# Fitting a minibinder to the helices of an NrtR domain

A protein surface that mixes hydrocarbon with charge poses a problem of placement: a partner must cover the nonpolar groups closely without cutting the charged ones off from water. The surface here belonged to the NrtR DNA-binding winged helix domain-containing protein from Actinomycetes, where leucine, alanine, valine and phenylalanine lie near acidic and basic residues. All structures and outcomes below were computed, and none was measured.

Target sequence: MDELAFDHRTILTDALERARSLLEYTTLATAFCAATFTINDLQKVYEIVWGIPVDPRNFRRKVKNVSGFVEDTGHRRHSNGRPAILYRPGPAHAPHPAMLRTSNGL

Starting 71-residue minibinder: NNSSDISEEAKRKLRSIIRKLEKNPDKYASLISKLRKLLESGDVPKIILVIAFYEKTGGRFDLLEEFIKEI

Computed backbone of the complex, before any changes:
């Protein structure tokens, strides 16, 4: 469905919210992580943009349910805690289902 | 921490866009000024959104110029 195109000003007035929806409907969030990243790294991108905390268990579940969003590299990041799976960007261009702010239980 | 890493990656990407614009500095003087102010502000959420808009629209400077006027 095309966005409203009545005039240039109306389109630009909605621009910031349209840009926020890009993180919900594309895989662009991975571009702000390192070449390999943990789910927690990816979660931080969404938390920064939304300005609110995201539940880690729900976020992990949503990421894993989105086909082709991320790919397990087979490597782990070892730290003082439990080793974390390292991912790379997957082949999908759009998350299905989308990474909606409201459905994350924010 | 990884929030600092995300901030630095976003800033790096914004600096890259600015460098592309600086190839035609007279044409894009206002946009370059606004993006430099954004970079200096450290508003990482807005920086991320500007980059996302730029990437989604295929790197069109004319659309970016109109977008930045509104935010």
């Amino acid at each position: 469905m095309d966005e409203l195109a009545f005039d240039h000003r109306t389109i630009l007035t909605d621009a910031l919210e349209r840009a926020r929806s890009l993180l919900e409907y594309t895989t662009l969030a991975t571009a702000f992580c390192a070449a390999t990243f943990t789910i927690n790294d990816l979660q931080k991108v969404y938390e920064i943009v939304w300005g609110i905390p995201v539940d880690p268990r729900n976020f992990r579940r949503k990421v894993k349910n989105v086909s082709g969003f991320v790919e397990d590299t087979g490597h782990r990041r070892h730290s003082n805690g439990r080793p974390a799976i390292l991912y790379r960007p997957g082949p999908a261009h759009a998350p299905h289902p989308a990474m909606l702010r409201t459905s994350n239980g924010l | 921490n990884n929030s600092s890493d995300i901030s630095e990656e976003a800033k790096r990407k914004l600096r890259s866009i600015i460098r592309k614009l600086e190839k035609n500095p007279d044409k894009y003087a206002s946009l370059i000024s606004k993006l430099r102010k954004l970079l200096e502000s450290g508003d990482v959420p807005k920086i991320i959104l500007v980059i996302a808009f730029y990437e989604k629209t295929g790197g069109r400077f004319d659309l970016l110029e109109e977008f930045i006027k509104e935010i």

In the starting model, binder helix 1 lay against target A31, F32, K44, V45 and I48. Helix 3 reached from target F32, I48 and V49 across to L16, A19, R20 and L22, and helix 4 met target L12, A15, L16 and A19. Every substitution was made in the binder, and each variant was compared with the template, the best design up to that point.

## I51D

The binder carrying I51D was predicted to underperform the template. Binder I51, in helix 3, had rested against target F32, whereas the variant could not be docked with confidence. Aspartate is costly to remove from water, and an aromatic face probably offered little in return. The substitution was dropped.

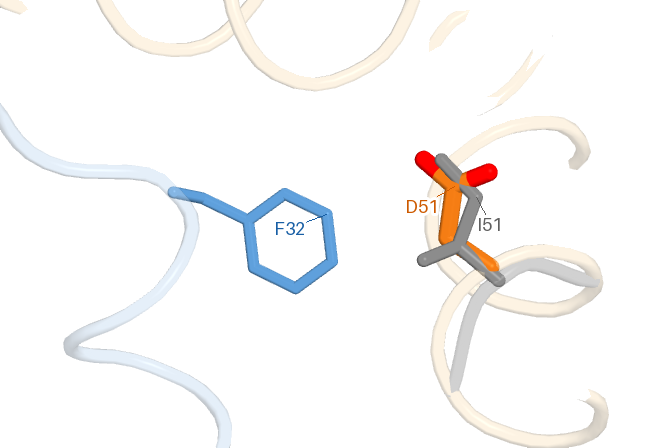
I51D beside target F32, with the variant laid onto the earlier pose, the old side chain gray, the new one orange and target residues blue. Each close-up shows one of several predicted models, with close polar atoms joined by dashes; a bond that most other predictions lack is treated as absent in the text.

## A52M

Next to the template, the A52M variant was predicted to bind far better. Alanine at this helix 3 position had reached only target L22, while methionine contacted target L22, L23, L28 and F32. Its long, flexible, nonpolar side chain apparently filled space that a methyl group had left open. This variant became the template.

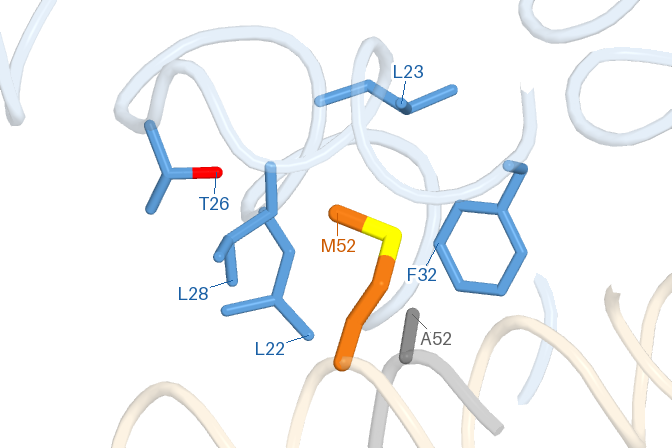
A52M among target L22, L23, T26, L28 and F32.

## F53M, E55D and I71F

Predicted binding dropped sharply with F53M, E55D and I71F. In the template, binder F53 grazed target L22, E55 lay against target L28, and the terminal I71 had no lasting partner. No reliable complex emerged for the variant. Shortening E55 may have cost its contact, but the effects could not be separated, and all three substitutions were discarded.

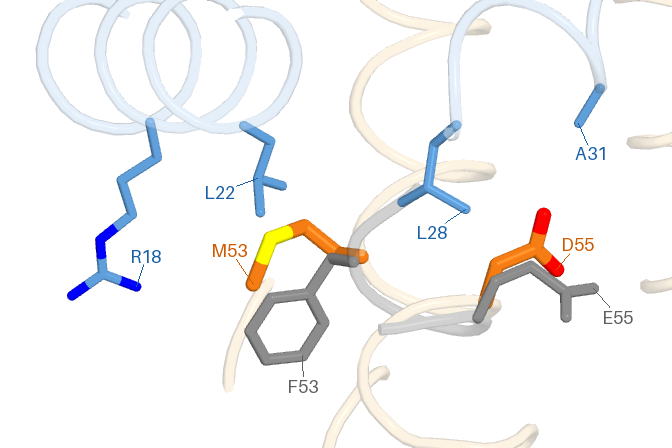
F53M and E55D with target R18, L22, L28 and A31.

## E9D, K13I and M52Q

Carrying E9D, K13I and M52Q, the binder fell far short of the template in predicted binding. Binder E9 and K13 had flanked target F32 from helix 1, with K13 also touching target A31. Glutamine resembles methionine in length but would bring a polar amide to the target's leucine cluster. That was one plausible cause among several, since the variant's placement was uncertain. The template stayed.

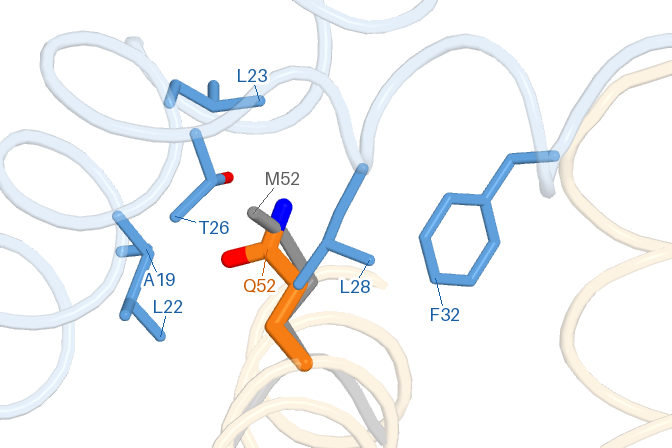
M52Q near target L22, L23, L28 and F32, with the variant laid onto the earlier pose.

## K56E

Against the template, the K56E variant was expected to bind far worse. Binder K56, in helix 3, had lain across target L22 and T26, and with glutamate there was no dependable pose. Lysine's long hydrocarbon stem may have covered these residues while leaving its charge in water, although the charge reversal could also have mattered. Lysine was retained.

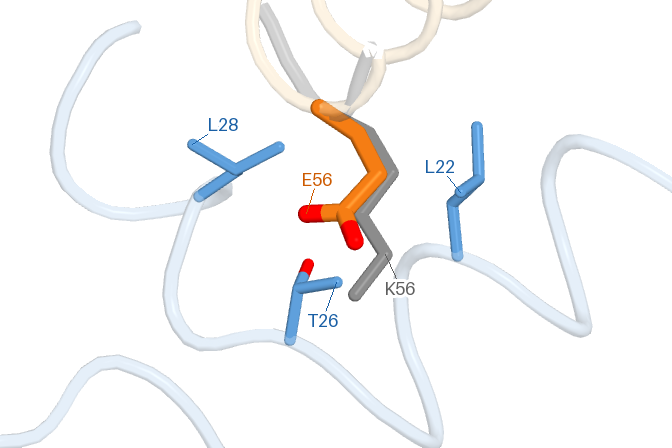
K56E near target L22, T26 and L28, with the variant laid onto the earlier pose.

## F67Y

Modelled binding declined with F67Y. In the current template, binder F67 of helix 4 had no persistent target contact, whereas tyrosine lay against target L16. The contacts therefore did not explain the decline, and F67 was kept.

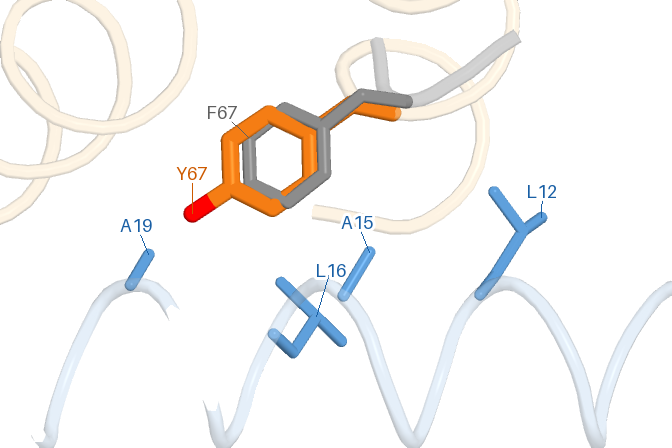
F67Y near target L12, A15, L16 and A19, with the old binder laid onto the new pose.

## V44L, F53V and F67Q

The binder with V44L, F53V and F67Q was predicted to underperform the template by a wide margin. Binder L44 lost valine's faint contact with target I48, V53 brushed target R18 as well as L22, and Q67 gained a backbone hydrogen bond with target R18. Elsewhere, binder P45 moved from target I48 to L16, K13 left target F32, and N2 lost its hydrogen bond to target D41. The whole binder appeared to have shifted, and the variant was set aside.

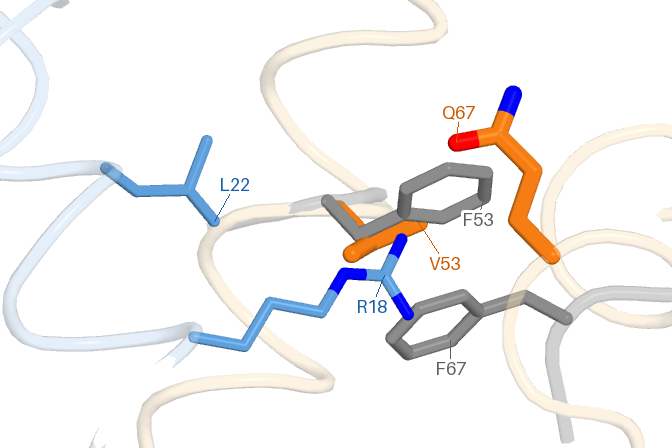
F67Q and F53V near target R18 and L22, with the old binder laid onto the new pose.

## F53I

Next to the template, the F53I variant bound far worse in the prediction. Binder F53 had only skimmed target L22, and isoleucine settled against target A19. That exchange did not account for so large a loss. Branching close to the backbone may have suited helix 3 poorly, as it might have with the earlier valine. The substitution was not kept.

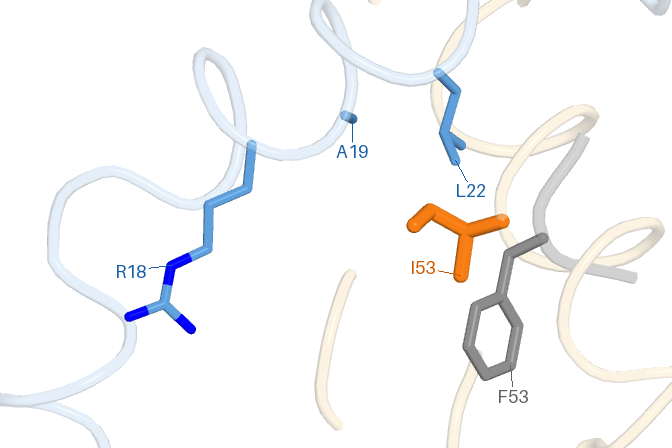
F53I with target R18, A19 and L22.

## L49F

Given L49F, computed binding fell steeply. Binder L49, in helix 3, had sat against target A19, and the variant found no convincing placement. A small alanine lets a neighboring helix approach closely, so a rigid ring may have been too bulky here despite being nonpolar. Leucine remained.

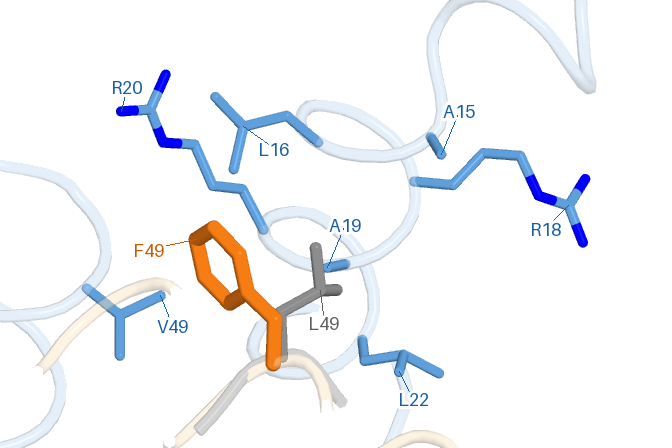
L49F near target L16, A19, R20 and V49.

## N2H, S3K and F67Q

With N2H, S3K and F67Q, the binder was predicted to perform far below the template. Binder N2 had hydrogen-bonded to target D41 from the N-terminal loop, S3 had grazed target I48, and F67 had lacked a regular partner. Lysine could have been repelled by nearby target K44, but the pose was too uncertain to assign a cause. None was carried forward.

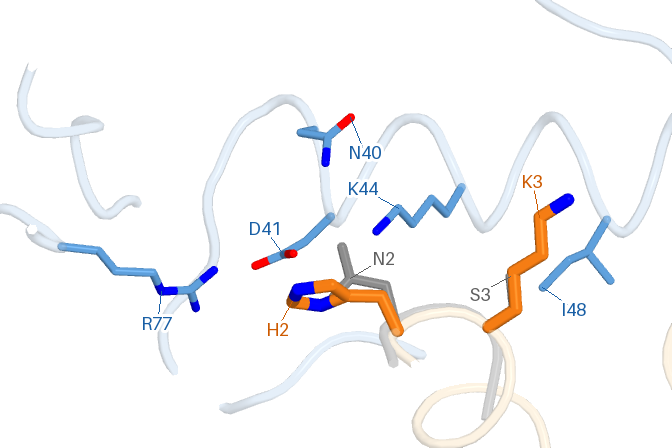
N2H and S3K near target N40, D41, K44, I48 and R77.

## I6D, M52A and E70A

Relative to the template, the I6D, M52A and E70A variant was modelled as binding far worse, with no well-defined complex. Binder I6 had covered target K44, V45 and I48, and aspartate would put a charge on that largely nonpolar patch. M52A undid the earlier methionine substitution, while E70 had only brushed target L12. The first two were the likelier causes, and the template was unchanged.

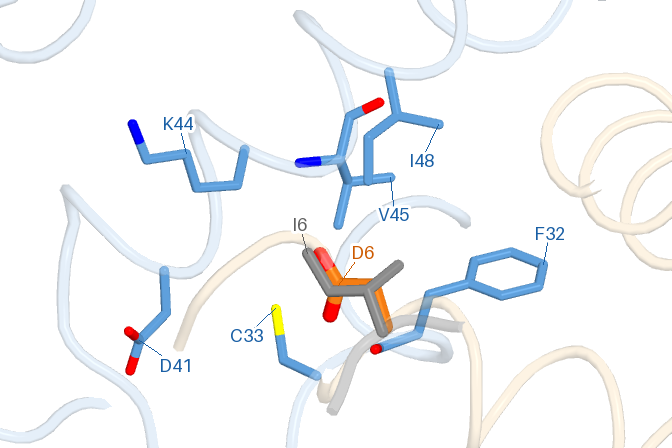
I6D near target D41, K44, V45 and I48, with the variant laid onto the earlier pose.

## P45N, M52E and I71W

Expected binding dropped greatly with P45N, M52E and I71W. Binder P45 had met target I48, M52 had occupied the cluster around target L23 and L28, and I71 had no stable contact. No trustworthy pose remained. Burying glutamate among leucines would be costly, though the other substitutions could have contributed. The variant was discarded.

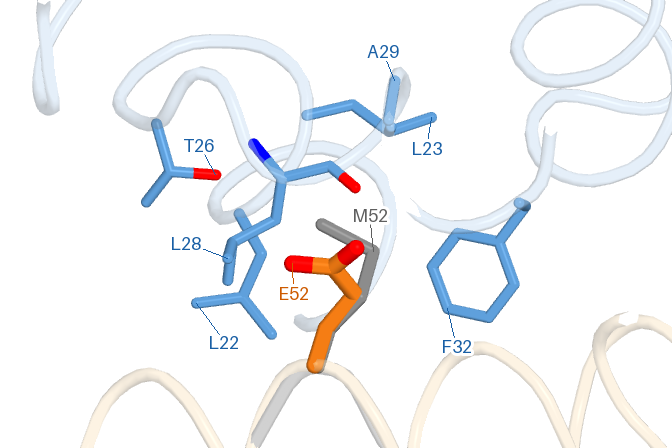
M52E near target L22, L23, L28 and F32, with the variant laid onto the earlier pose.

## K13F, V44P and E70K

The binder bearing K13F, V44P and E70K trailed far behind the template in predicted binding and could not be placed reliably. Binder K13 had contacted target A31 and F32, while V44 and E70 made only glancing contacts with target I48 and L12, respectively. A ring at 13, a second proline beside binder P45, or a positive charge near the target's arginines could each have interfered. None was retained.

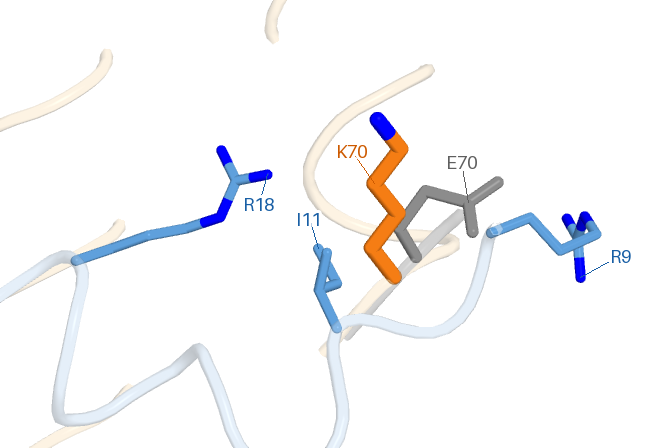
E70K near target R9, I11 and R18, with the variant laid onto the earlier pose.

## A10V, I48L and K56E

Beside the template, the A10V, I48L and K56E variant was predicted to bind far worse, and its pose was unresolved. Binder A10 and I48 had both met target F32, with the isoleucine also touching target V49. Because K56E alone had caused a large predicted loss, this result said little about the two conservative substitutions. The template stood.

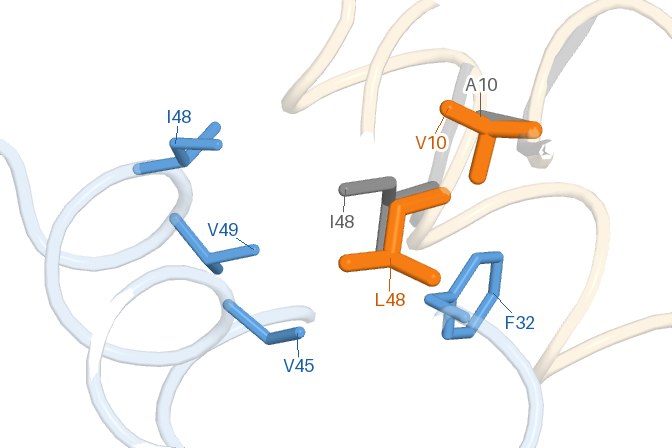
I48L and A10V near target F32, V45, I48 and V49, with the variant laid onto the earlier pose.

## A10G, E70A and I71V

With A10G, E70A and I71V, modelled binding fell heavily. Binder G10 only skimmed target F32, where alanine had fitted closely. A70 grazed target A15 instead of L12, and V71 gained contact with target L16. Losing a methyl group and adding glycine's flexibility to helix 1 may have outweighed that gain, but A10G was not tested alone. All three were dropped.

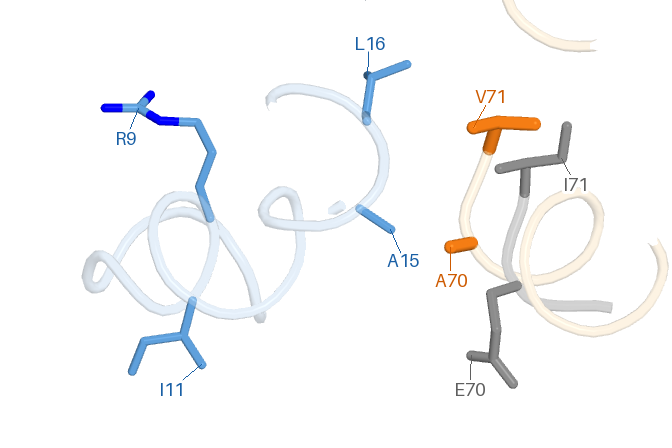
E70A and I71V near target R9, I11, A15 and L16.

## N2S

The binder carrying N2S was predicted to outperform the template. Serine still touched target D41 but lost asparagine's hydrogen bond. Elsewhere, binder K46 met target L16, I71 met target A15, and E70 formed a salt bridge with target R18. The smaller residue may have let the binder settle differently, so that the benefit arose at a distance. This variant became the template.

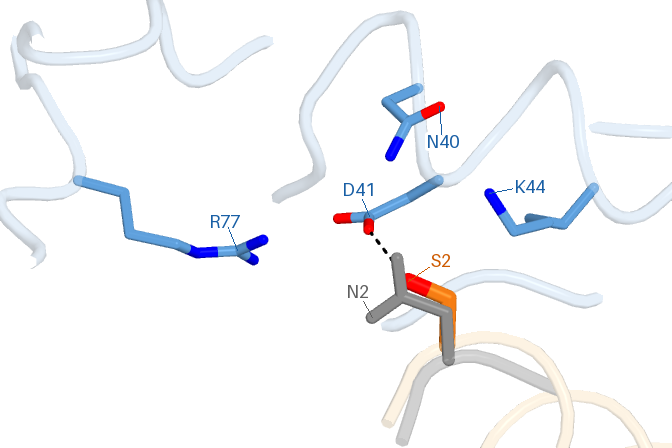
N2S near target N40, D41, K44 and R77.

## A10E, K13F and I48L

Next to the new template, the A10E, K13F and I48L variant was expected to bind far worse. All three original binder residues had contacted target F32, and replacing them left no credible pose. Added charge, added bulk and altered branching around one ring could each have spoiled the fit. The substitutions were not kept.

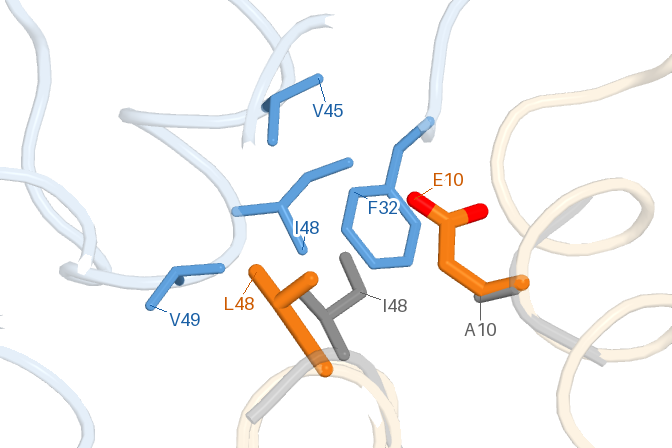
I48L and A10E near target F32, V45, I48 and V49, with the variant laid onto the earlier pose.

## S3D, E9I and F53K

Given S3D, E9I and F53K, predicted binding rose. Binder I9 kept glutamate's contact with target F32 and added C33, plausibly a better nonpolar match. D3 still only grazed target K44 and I48, K53 only grazed target L22, and binder K46 lost its contact with target L16. E9I made the clearest structural gain, but no variant isolated it. All three were carried forward.

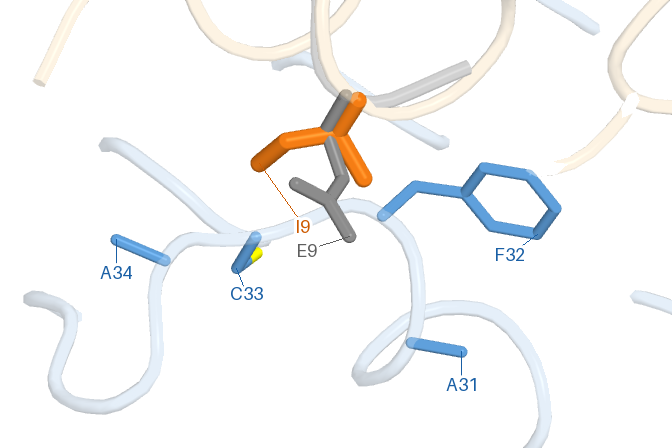
E9I beside target A31, F32, C33 and A34.

## What the predictions favored

The best design combined N2S, S3D, E9I, A52M and F53K. Its interface was modelled with confidence, and it was predicted to bind far better than the starting design.

Final sequence: NSDSDISEIAKRKLRSIIRKLEKNPDKYASLISKLRKLLESGDVPKIILVIMKYEKTGGRFDLLEEFIKEI

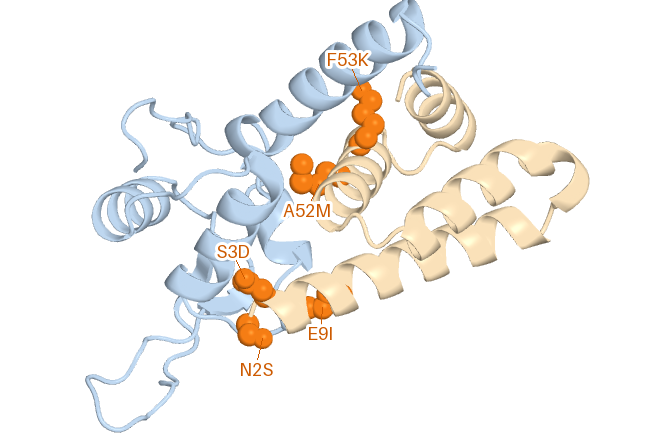
The final complex, with the target pale blue, the binder pale orange and side chains that differ from the start as orange spheres.

The predictions favored close, mostly nonpolar cover of target F32, supplied by binder I9, A10, I48, I51 and the lysine at 13. Next to it, target L22, L23 and L28 suited a long, flexible hydrophobic residue at binder position 52, where methionine gave the largest predicted gain. Binder I6 and P45 covered target I48, and L49 fitted against target A19, R20 and V49.

Charged binder residues were accommodated around this core, with E55 on target L28, K56 across target L22 and T26, and E70 paired with target R18. Binder F67 and I71 completed the interface over target A15, L16 and A19. A small serine was preferred at binder position 2, even at the cost of a hydrogen bond.

Single substitutions argued against aspartate at binder position 51, glutamate at 56, phenylalanine at 49, isoleucine at 53 and tyrosine at 67. Combined substitutions suggested, less firmly, avoiding polar residues at 6 and 52 and keeping alanine at 10.